Designing a nanobody against a PF0864-like domain protein

The nanobody covers a patch of β-strands, with adjoining loops and part of a helix, on a Bacteroidota protein containing a transcriptional regulatory protein PF0864-like C-terminal domain. The surface mixes valines and leucines with a few charged side chains.

Target sequence: MPIKSYLAHAVTGKKEELKNALLRLPQCEVVLAENQDIIALVTDTVNEDEEDLLKEKIETIPSLKLLSLVSGFQTPQN

Starting nanobody: EVQLVESGGGVVQPGGSLRLSCAASGFTSRIRPMYWYRQAAGIERELIASIATLVPPQYVDSVKGRFTISRDNSENTMYLQMNSLRAEDTGLYYCAKSKSNEVSLEFVPPELVYWGQGTLVTVSS

Co-folded model of the target and the binder:
């Protein structure tokens, strides 16, 4: 059962729109990074096939510029 | 049916230790933020620790350095290791799990949670 971390880079000016789109996906946990149009994202799916389908769905979000898989991601600390 | 069940409470002397467990069952997501709260007699329920994916554990000042929150996602279980216990730590300890998939970087009570039933911790000589 994969749990994966990503950085979701928003189209300039569309961070809030991207956040709201990701929040509608119950398999996703959303954390905002303060300093850029970047959202930290964790996905929780039952298998790799469901993970691939979820990733494809996320990649169709119009406010998303780039989705990068992150191994060992740490949340920003202030 | 979602369920949170706390265990591990008991009676200990000042300076002692306890480890609380919170078993989660029936949830579709294992990554939602989870929390420990406590309630002493005559006091409102207090958020004391939080754990989430990608966010470091956070604590109320009165327990920092003494309490450690941890989580085992493979067993759907959260823990609270309580060391150097004091009389003021006496109370009913609740497990809570967020209903929201939005994670705050601030240590504040979440708007909506599922609650456990609580486990009693008594620190007395």
């Amino acid at each position: 059962m994969p749990i994966k971390s990503y950085l979701a880079h928003a189209v300039t000016g569309k961070k809030e729109e991207l956040k709201n789109a990701l929040l509608r996906l119950p398999q996703c946990e959303v954390v905002l990074a303060e300093n850029q149009d970047i959202i930290a994202l964790v996905t929780d799916t039952v298998n790799e096939d469901e993970e691939d389908l979820l990733k494809e769905k996320i990649e169709t979000i119009p406010s998303l510029k780039l989705l990068s898989l992150v191994s060992g991601f740490q949340t920003p600390q202030n | 049916e979602v369920q949170l069940v706390e265990s591990g409470g008991g009676v200990v002397q000042p300076g002692g230790s306890l480890r609380l467990s919170c078993a989660a069952s029936g949830f579709t997501s294992r990554i939602r933020p989870m929390y420990w709260y406590r309630q002493a007699a005559g006091i409102e329920r207090e958020l004391i620790a939080s754990i989430a994916t990608l966010v470091p554990p956070q604590y109320v000042d009165s327990v920092k350095g003494r309490f450690t929150i941890s989580r085992d996602n493979s067993e759907n279980t959260m823990y609270l290791q309580m060391n150097s216990l004091r009389a003021e730590d006496t109370g009913l300890y609740y497990c809570a799990k967020s209903k929201s998939n939005e994670v705050s970087l601030e240590f504040v009570p979440p708007e909506l949670v599922y609650w456990g039933q609580g486990t009693l911790v008594t620190v007395s000589s």

All structures are modeled, and the effects on binding are estimates that no experiment has tested. Numbering is sequential along each chain. Every round mutates the baseline, the best nanobody so far, and its mutations are carried forward only where stated.

1. What happens with I31Y in CDR1, V55S in CDR2 and V103I in CDR3? Together they are predicted to destabilize the complex greatly. In the baseline, I31 nestles among target I3, E29, V42 and D44, V55 grazes target V31, and V103 pairs its backbone with target V30. Tyrosine may be too bulky for its site, but the variant has no reliable pose to show this.

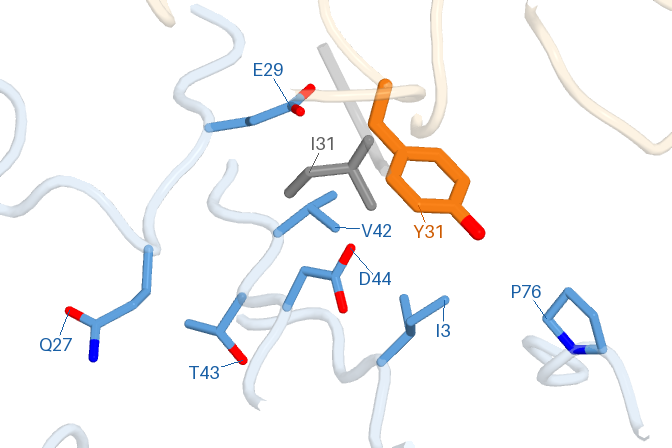
I31Y, with the old side chain gray, the new one orange, and target residues including I3, E29, V42 and D44 blue. The close-ups each come from a single predicted structure, whose polar contacts are dashed; the description keeps to bonds found in a majority of the models.

2. How do the conservative mutations S29T, R32K and L54V fare? They are predicted to destabilize the complex severely, leaving its geometry uncertain. S29 only brushes target D44, whereas R32 hydrogen-bonds to the backbone of target P26 and L54 rests against target V42 and F73. Shorter side chains at the latter two positions may fail to reach.

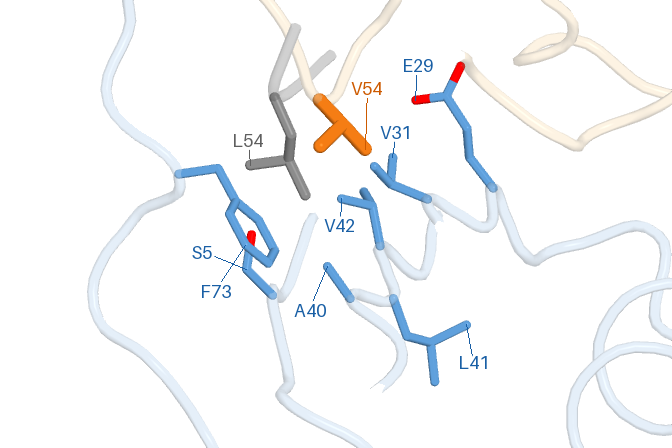
L54V beside target V31, V42 and F73.

3. What about R30V, T53Y and N101L, one in each CDR? A large destabilization is predicted, with no dependable pose. R30 forms a salt bridge with target D44, T53 touches target V42, and N101 hydrogen-bonds to the target backbone at L23, L25 and C28. Valine and leucine side chains cannot supply those polar bonds, a plausible cause.

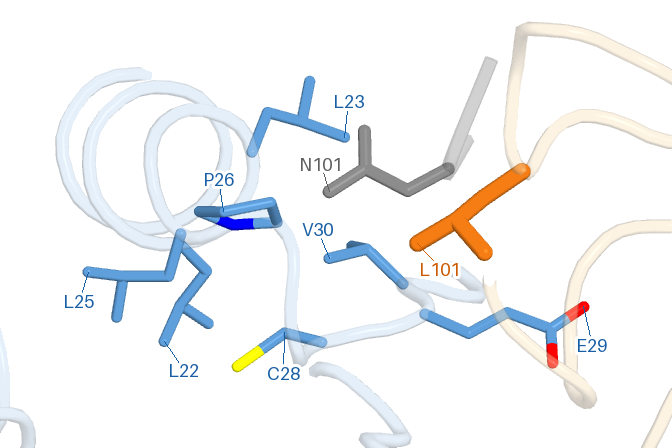
N101L, overlaid on the baseline pose, near target L23, L25 and C28.

4. Does E102L in CDR3 make a difference alone? Predicted stability is about unchanged. Glutamate touches target L23 and forms a salt bridge with target K19, while leucine lies against target L23, V30 and L32. Elsewhere, nanobody R32 gains a salt bridge to target E29 and L105 leaves target V31. Gains and losses appear to cancel, and the baseline stays.

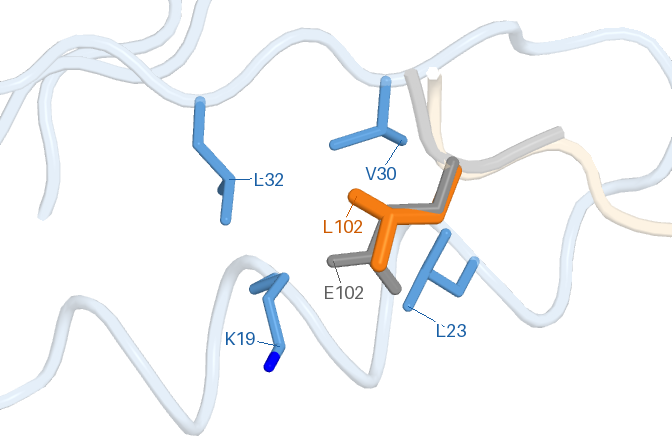
E102L among target K19, L23, V30 and L32.

5. What does N101T do by itself? This CDR3 mutation is predicted to destabilize the complex sharply, and the nanobody cannot be placed reliably. Threonine is polar too, but its short, branched side chain probably cannot reproduce the bonds from asparagine's amide to the backbone of target L23, L25 and C28.

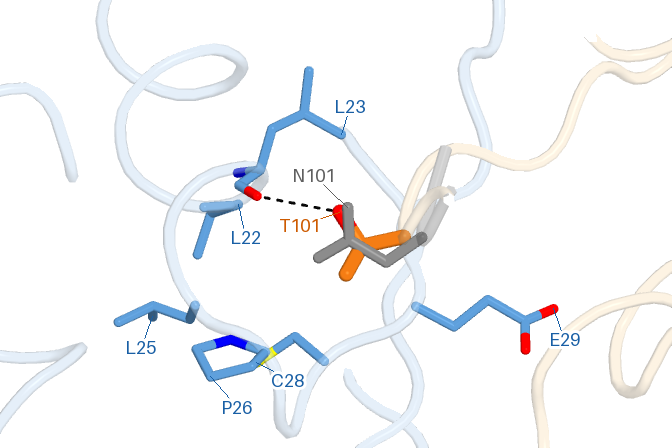
N101T beside target L23, L25 and C28.

6. How does L112E, further along CDR3, affect things? It is predicted to destabilize the complex. Neither side chain holds a lasting contact with the target, although nanobody L105 loses touch with target V31. The contacts offer little explanation, and the effect may work through loop shape.

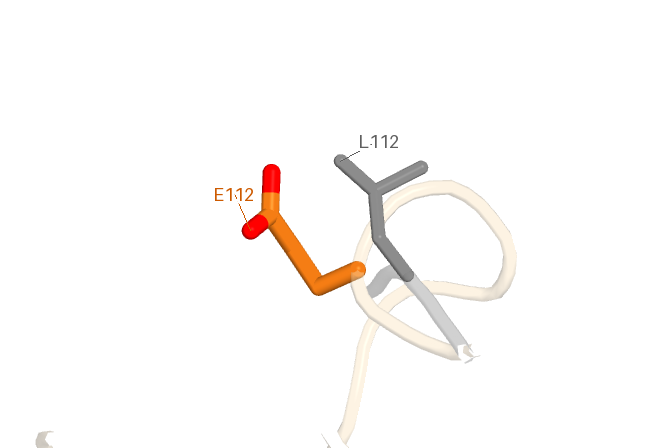
L112E, with no target residue near enough to draw.

7. What follows from R32I in CDR1? The complex is predicted to be destabilized, and its pose becomes uncertain. Isoleucine has no side-chain hydrogen-bond donor, so losing arginine's bond to the backbone of target P26 is a likely reason.

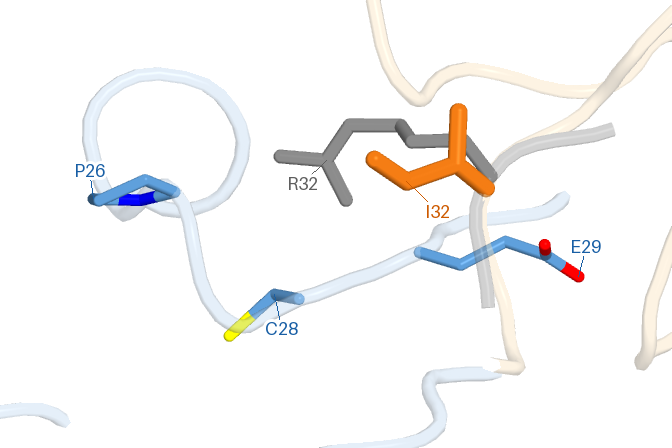
R32I near target P26, C28 and E29.

8. What if S29R, I31L and E102L come together? They are predicted to stabilize the complex, and all three enter the baseline. R29 trades serine's glancing contact with target D44 for packing against target P26 and Q27. L31 keeps target I3 and D44 but gives up E29 and V42, while L102 again covers target L23, V30 and L32. Since E102L alone is neutral, the CDR1 pair probably contributes, perhaps through arginine's longer reach.

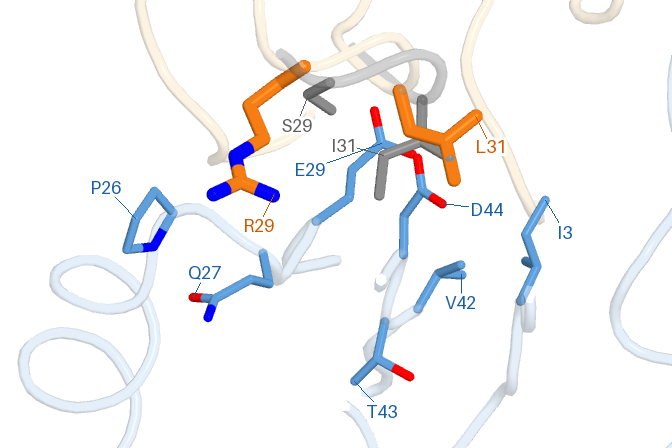
I31L and S29R with target I3, P26, Q27 and D44.

9. Where do T53A, V55I and N101S lead? The set is predicted to destabilize the complex heavily, and no trustworthy pose emerges. Alanine lacks the hydroxyl that T53 now offers target E29, and serine may be too short to replace N101 against the target backbone. V55, at the edge of target V31, has little contact to lose.

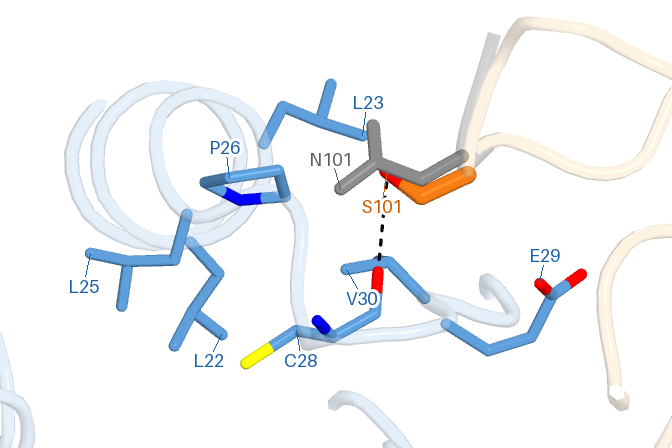
N101S near target L23, L25, C28 and V30.

10. How does the nanobody respond to R29S, L31I, Q58K and L102E? These are predicted to destabilize the complex. I31 regains target E29 and V42, but S29 drops target P26 and Q27, and E102 retains only target L23. Position 58 in CDR2 makes no consistent contact either way, so undoing round 8 is the likelier cause.

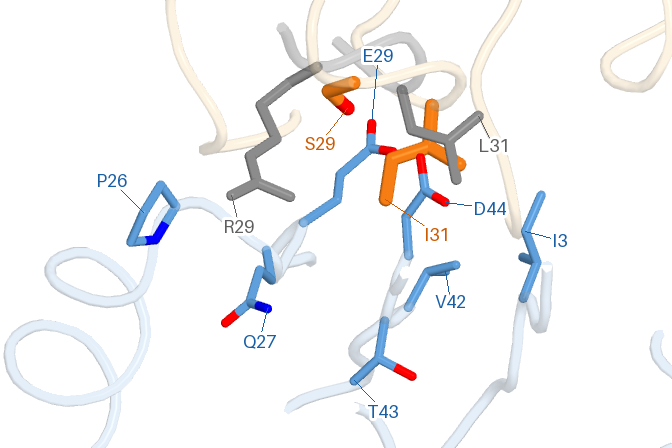
L31I and R29S beside target P26, Q27, V42 and D44.

11. What comes of V55L in CDR2? It is predicted to stabilize the complex and joins the baseline. Where valine only skims target V31, the longer leucine settles against it, probably burying more hydrophobic surface. Nearby, target E29 loses its hydrogen bonds to nanobody T53 but gains packing with L31 and a salt bridge with R32, which releases the backbone of target P26.

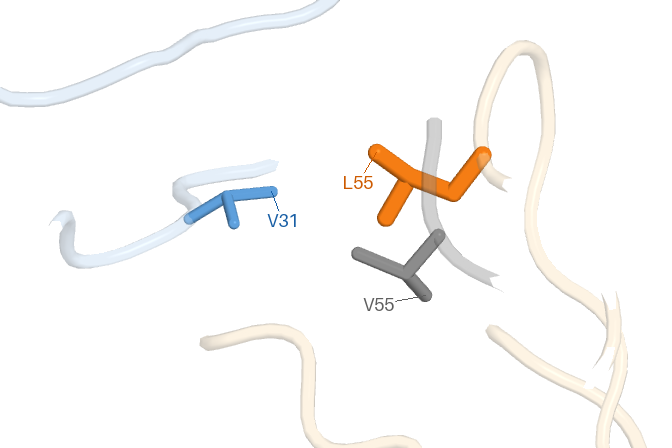
V55L next to target V31.

12. And R29S, L31I and R32N, all in CDR1? They are predicted to destabilize the complex greatly. S29 keeps a hydrogen bond to target P26 but loses the packing there and on Q27. I31 exchanges target I3 for C28 and V42. N32 hardly reaches the target, and the missing salt bridge to target E29 may account for part of the cost.

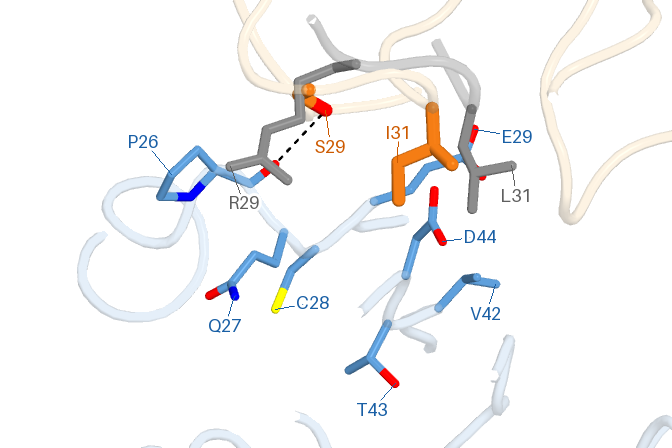
L31I and R29S with target P26, C28, E29 and D44.

13. What is the effect of R30K, L55Y and L102D? Severe destabilization is predicted, without a credible pose. Lysine keeps the charge of R30 but may not match its bonds to target D44 and T75. Tyrosine could crowd target V31, and aspartate brings a charge to where leucine meets target L23, V30 and L32.

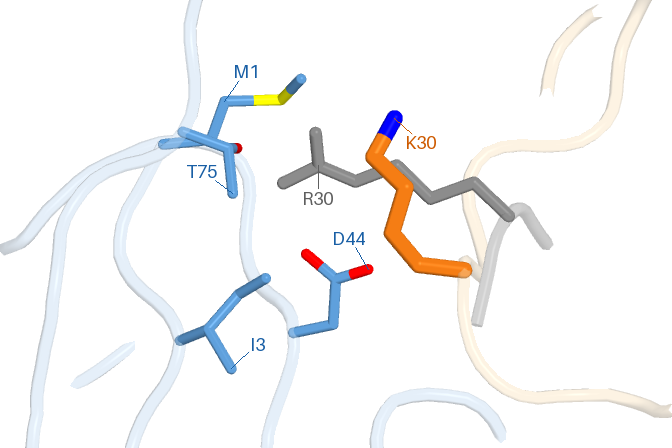
R30K near target M1, I3, D44 and T75.

14. How do R32F, T53V, N101K and L102I play out? The combination is predicted to destabilize the complex strongly, leaving the pose unresolved. T53 has only faint contacts to lose, and position 102 stays hydrophobic. Suspicion therefore falls on removing the R32 salt bridge to target E29 and the N101 amide.

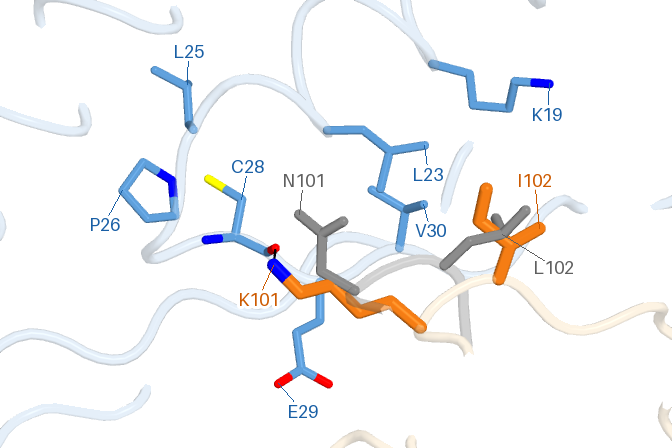
N101K and L102I beside target L23, L25, C28 and V30.

15. What do T53V, L105P, E111G and L112E bring? They are predicted to stabilize the complex, and all four pass into the baseline. V53 fits against target E29 and V42, where threonine's contact is marginal. In CDR3, position 105 goes from no lasting contact to grazing target L32, and V103 adds a backbone hydrogen bond to that residue. Positions 111 and 112 remain off the interface. Proline and glycine may reshape the loop, but no mutation can take sole credit, and L112E alone is unfavorable in round 6.

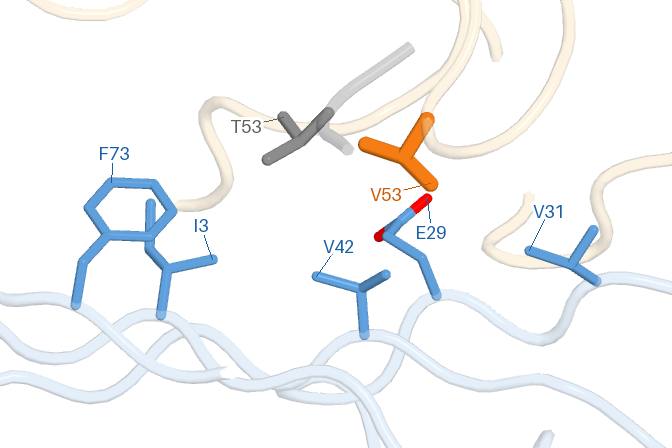
T53V among target I3, E29, V42 and F73.

16. What happens under R29S, R32F and N101Q? The complex is predicted to be greatly destabilized, with no reliable arrangement. Both arginines touch target P26 in the baseline, and R32 also pairs with target E29. Glutamine preserves the amide of N101, though its extra carbon may carry that group past its backbone partners.

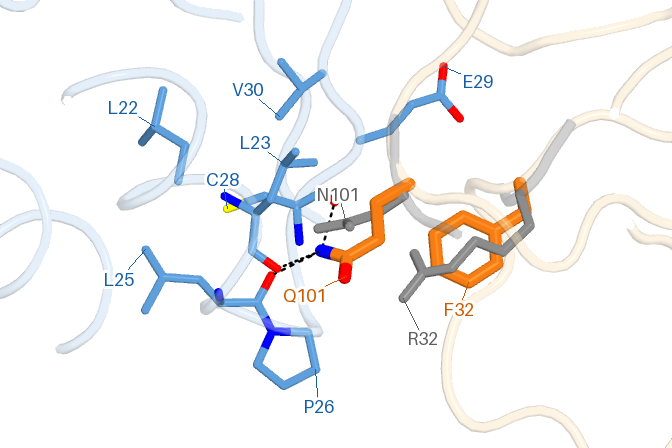
N101Q and R32F near target L23, P26, C28 and E29.

17. How about L31I, R32F, V53I and V113L? These are predicted to destabilize the complex sharply, and the pose is doubtful. L31, R32 and V53 all meet target E29, so one small area faces altered branching, added bulk and a lost positive charge, any of which could matter. V113 in CDR3 has no regular target contact.

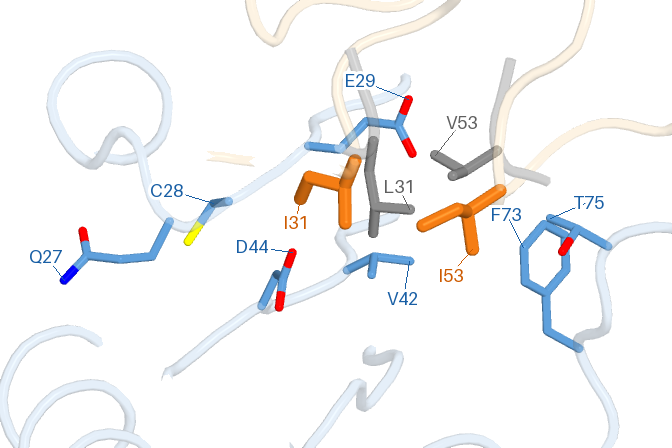
L31I and V53I beside target E29, V42 and D44.

18. What results from L31I, V53T, L102Y and P105L? They are predicted to destabilize the complex severely. I31 adds target V42, T53 loses target E29, Y102 keeps target L23 and L32, and L105 reaches target V31, A33 and E34. These contacts do not explain so large a drop, though nanobody R29, R30 and R32 each lose some packing.

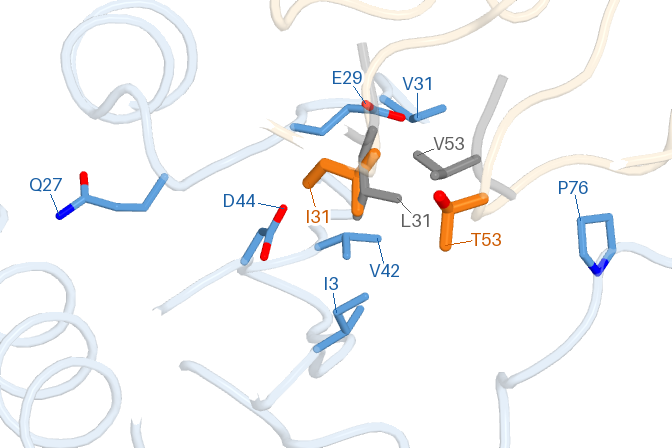
L31I and V53T with target I3, E29, V42 and D44.

19. How do R30K, L31R and N101R fare? A large destabilization is predicted, with no convincing pose. Positive charges might seem suited to target E29 and D44, but arginine may not fit where L31 lies between them and target I3. It is also probably too long to replace N101, while lysine alters the R30 salt bridge.

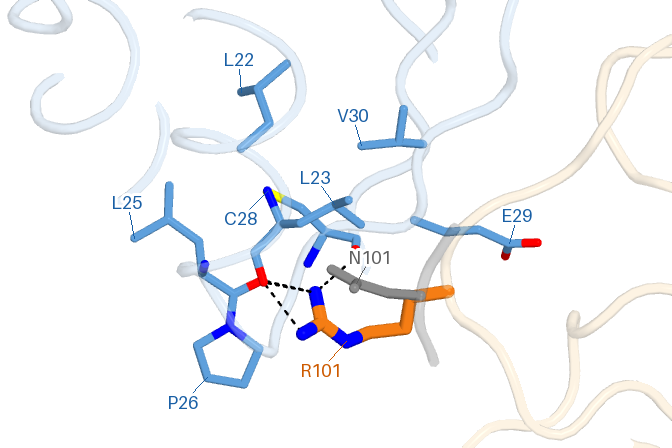
N101R near target L23, L25, C28 and V30.

The best design is the baseline from round 15, carrying S29R, I31L, T53V, V55L, E102L, L105P, E111G and L112E. Its interface is modeled with confidence, and its complex is predicted to be far more stable than the starting one.

Final nanobody: EVQLVESGGGVVQPGGSLRLSCAASGFTRRLRPMYWYRQAAGIERELIASIAVLLPPQYVDSVKGRFTISRDNSENTMYLQMNSLRAEDTGLYYCAKSKSNLVSPEFVPPGEVYWGQGTLVTVSS

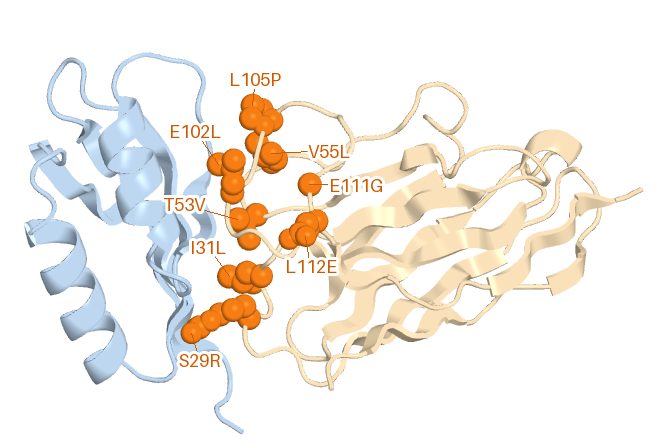
The final complex, with the target pale blue, the nanobody pale orange and the side chains that differ from the start as orange spheres.

The predictions favor a binder whose CDR3 satisfies the target's exposed backbone. N101 bonds to target L23, L25 and C28, while the main chain at 101 and 103 pairs with target V30 and L32. Every variant lacking this asparagine fares far worse, although only threonine is tested alone.

In CDR1, they favor arginines: R30 and R32 opposite the target's acidic D44 and E29, and R29 against target P26 and Q27. Around these, medium-sized aliphatic side chains suit the surface, with L31 on target I3, V53 and L54 on target V42, L55 on target V31, and L102 on target L23 and L32. Only L55 shows a predicted gain in isolation.

They argue against replacing N101 or R32 and, less directly, against adding aromatic bulk at 31, 53, 55 or 102. Even a mutation that keeps charge or polarity deserves caution, because reach and shape appear to matter as much on this surface.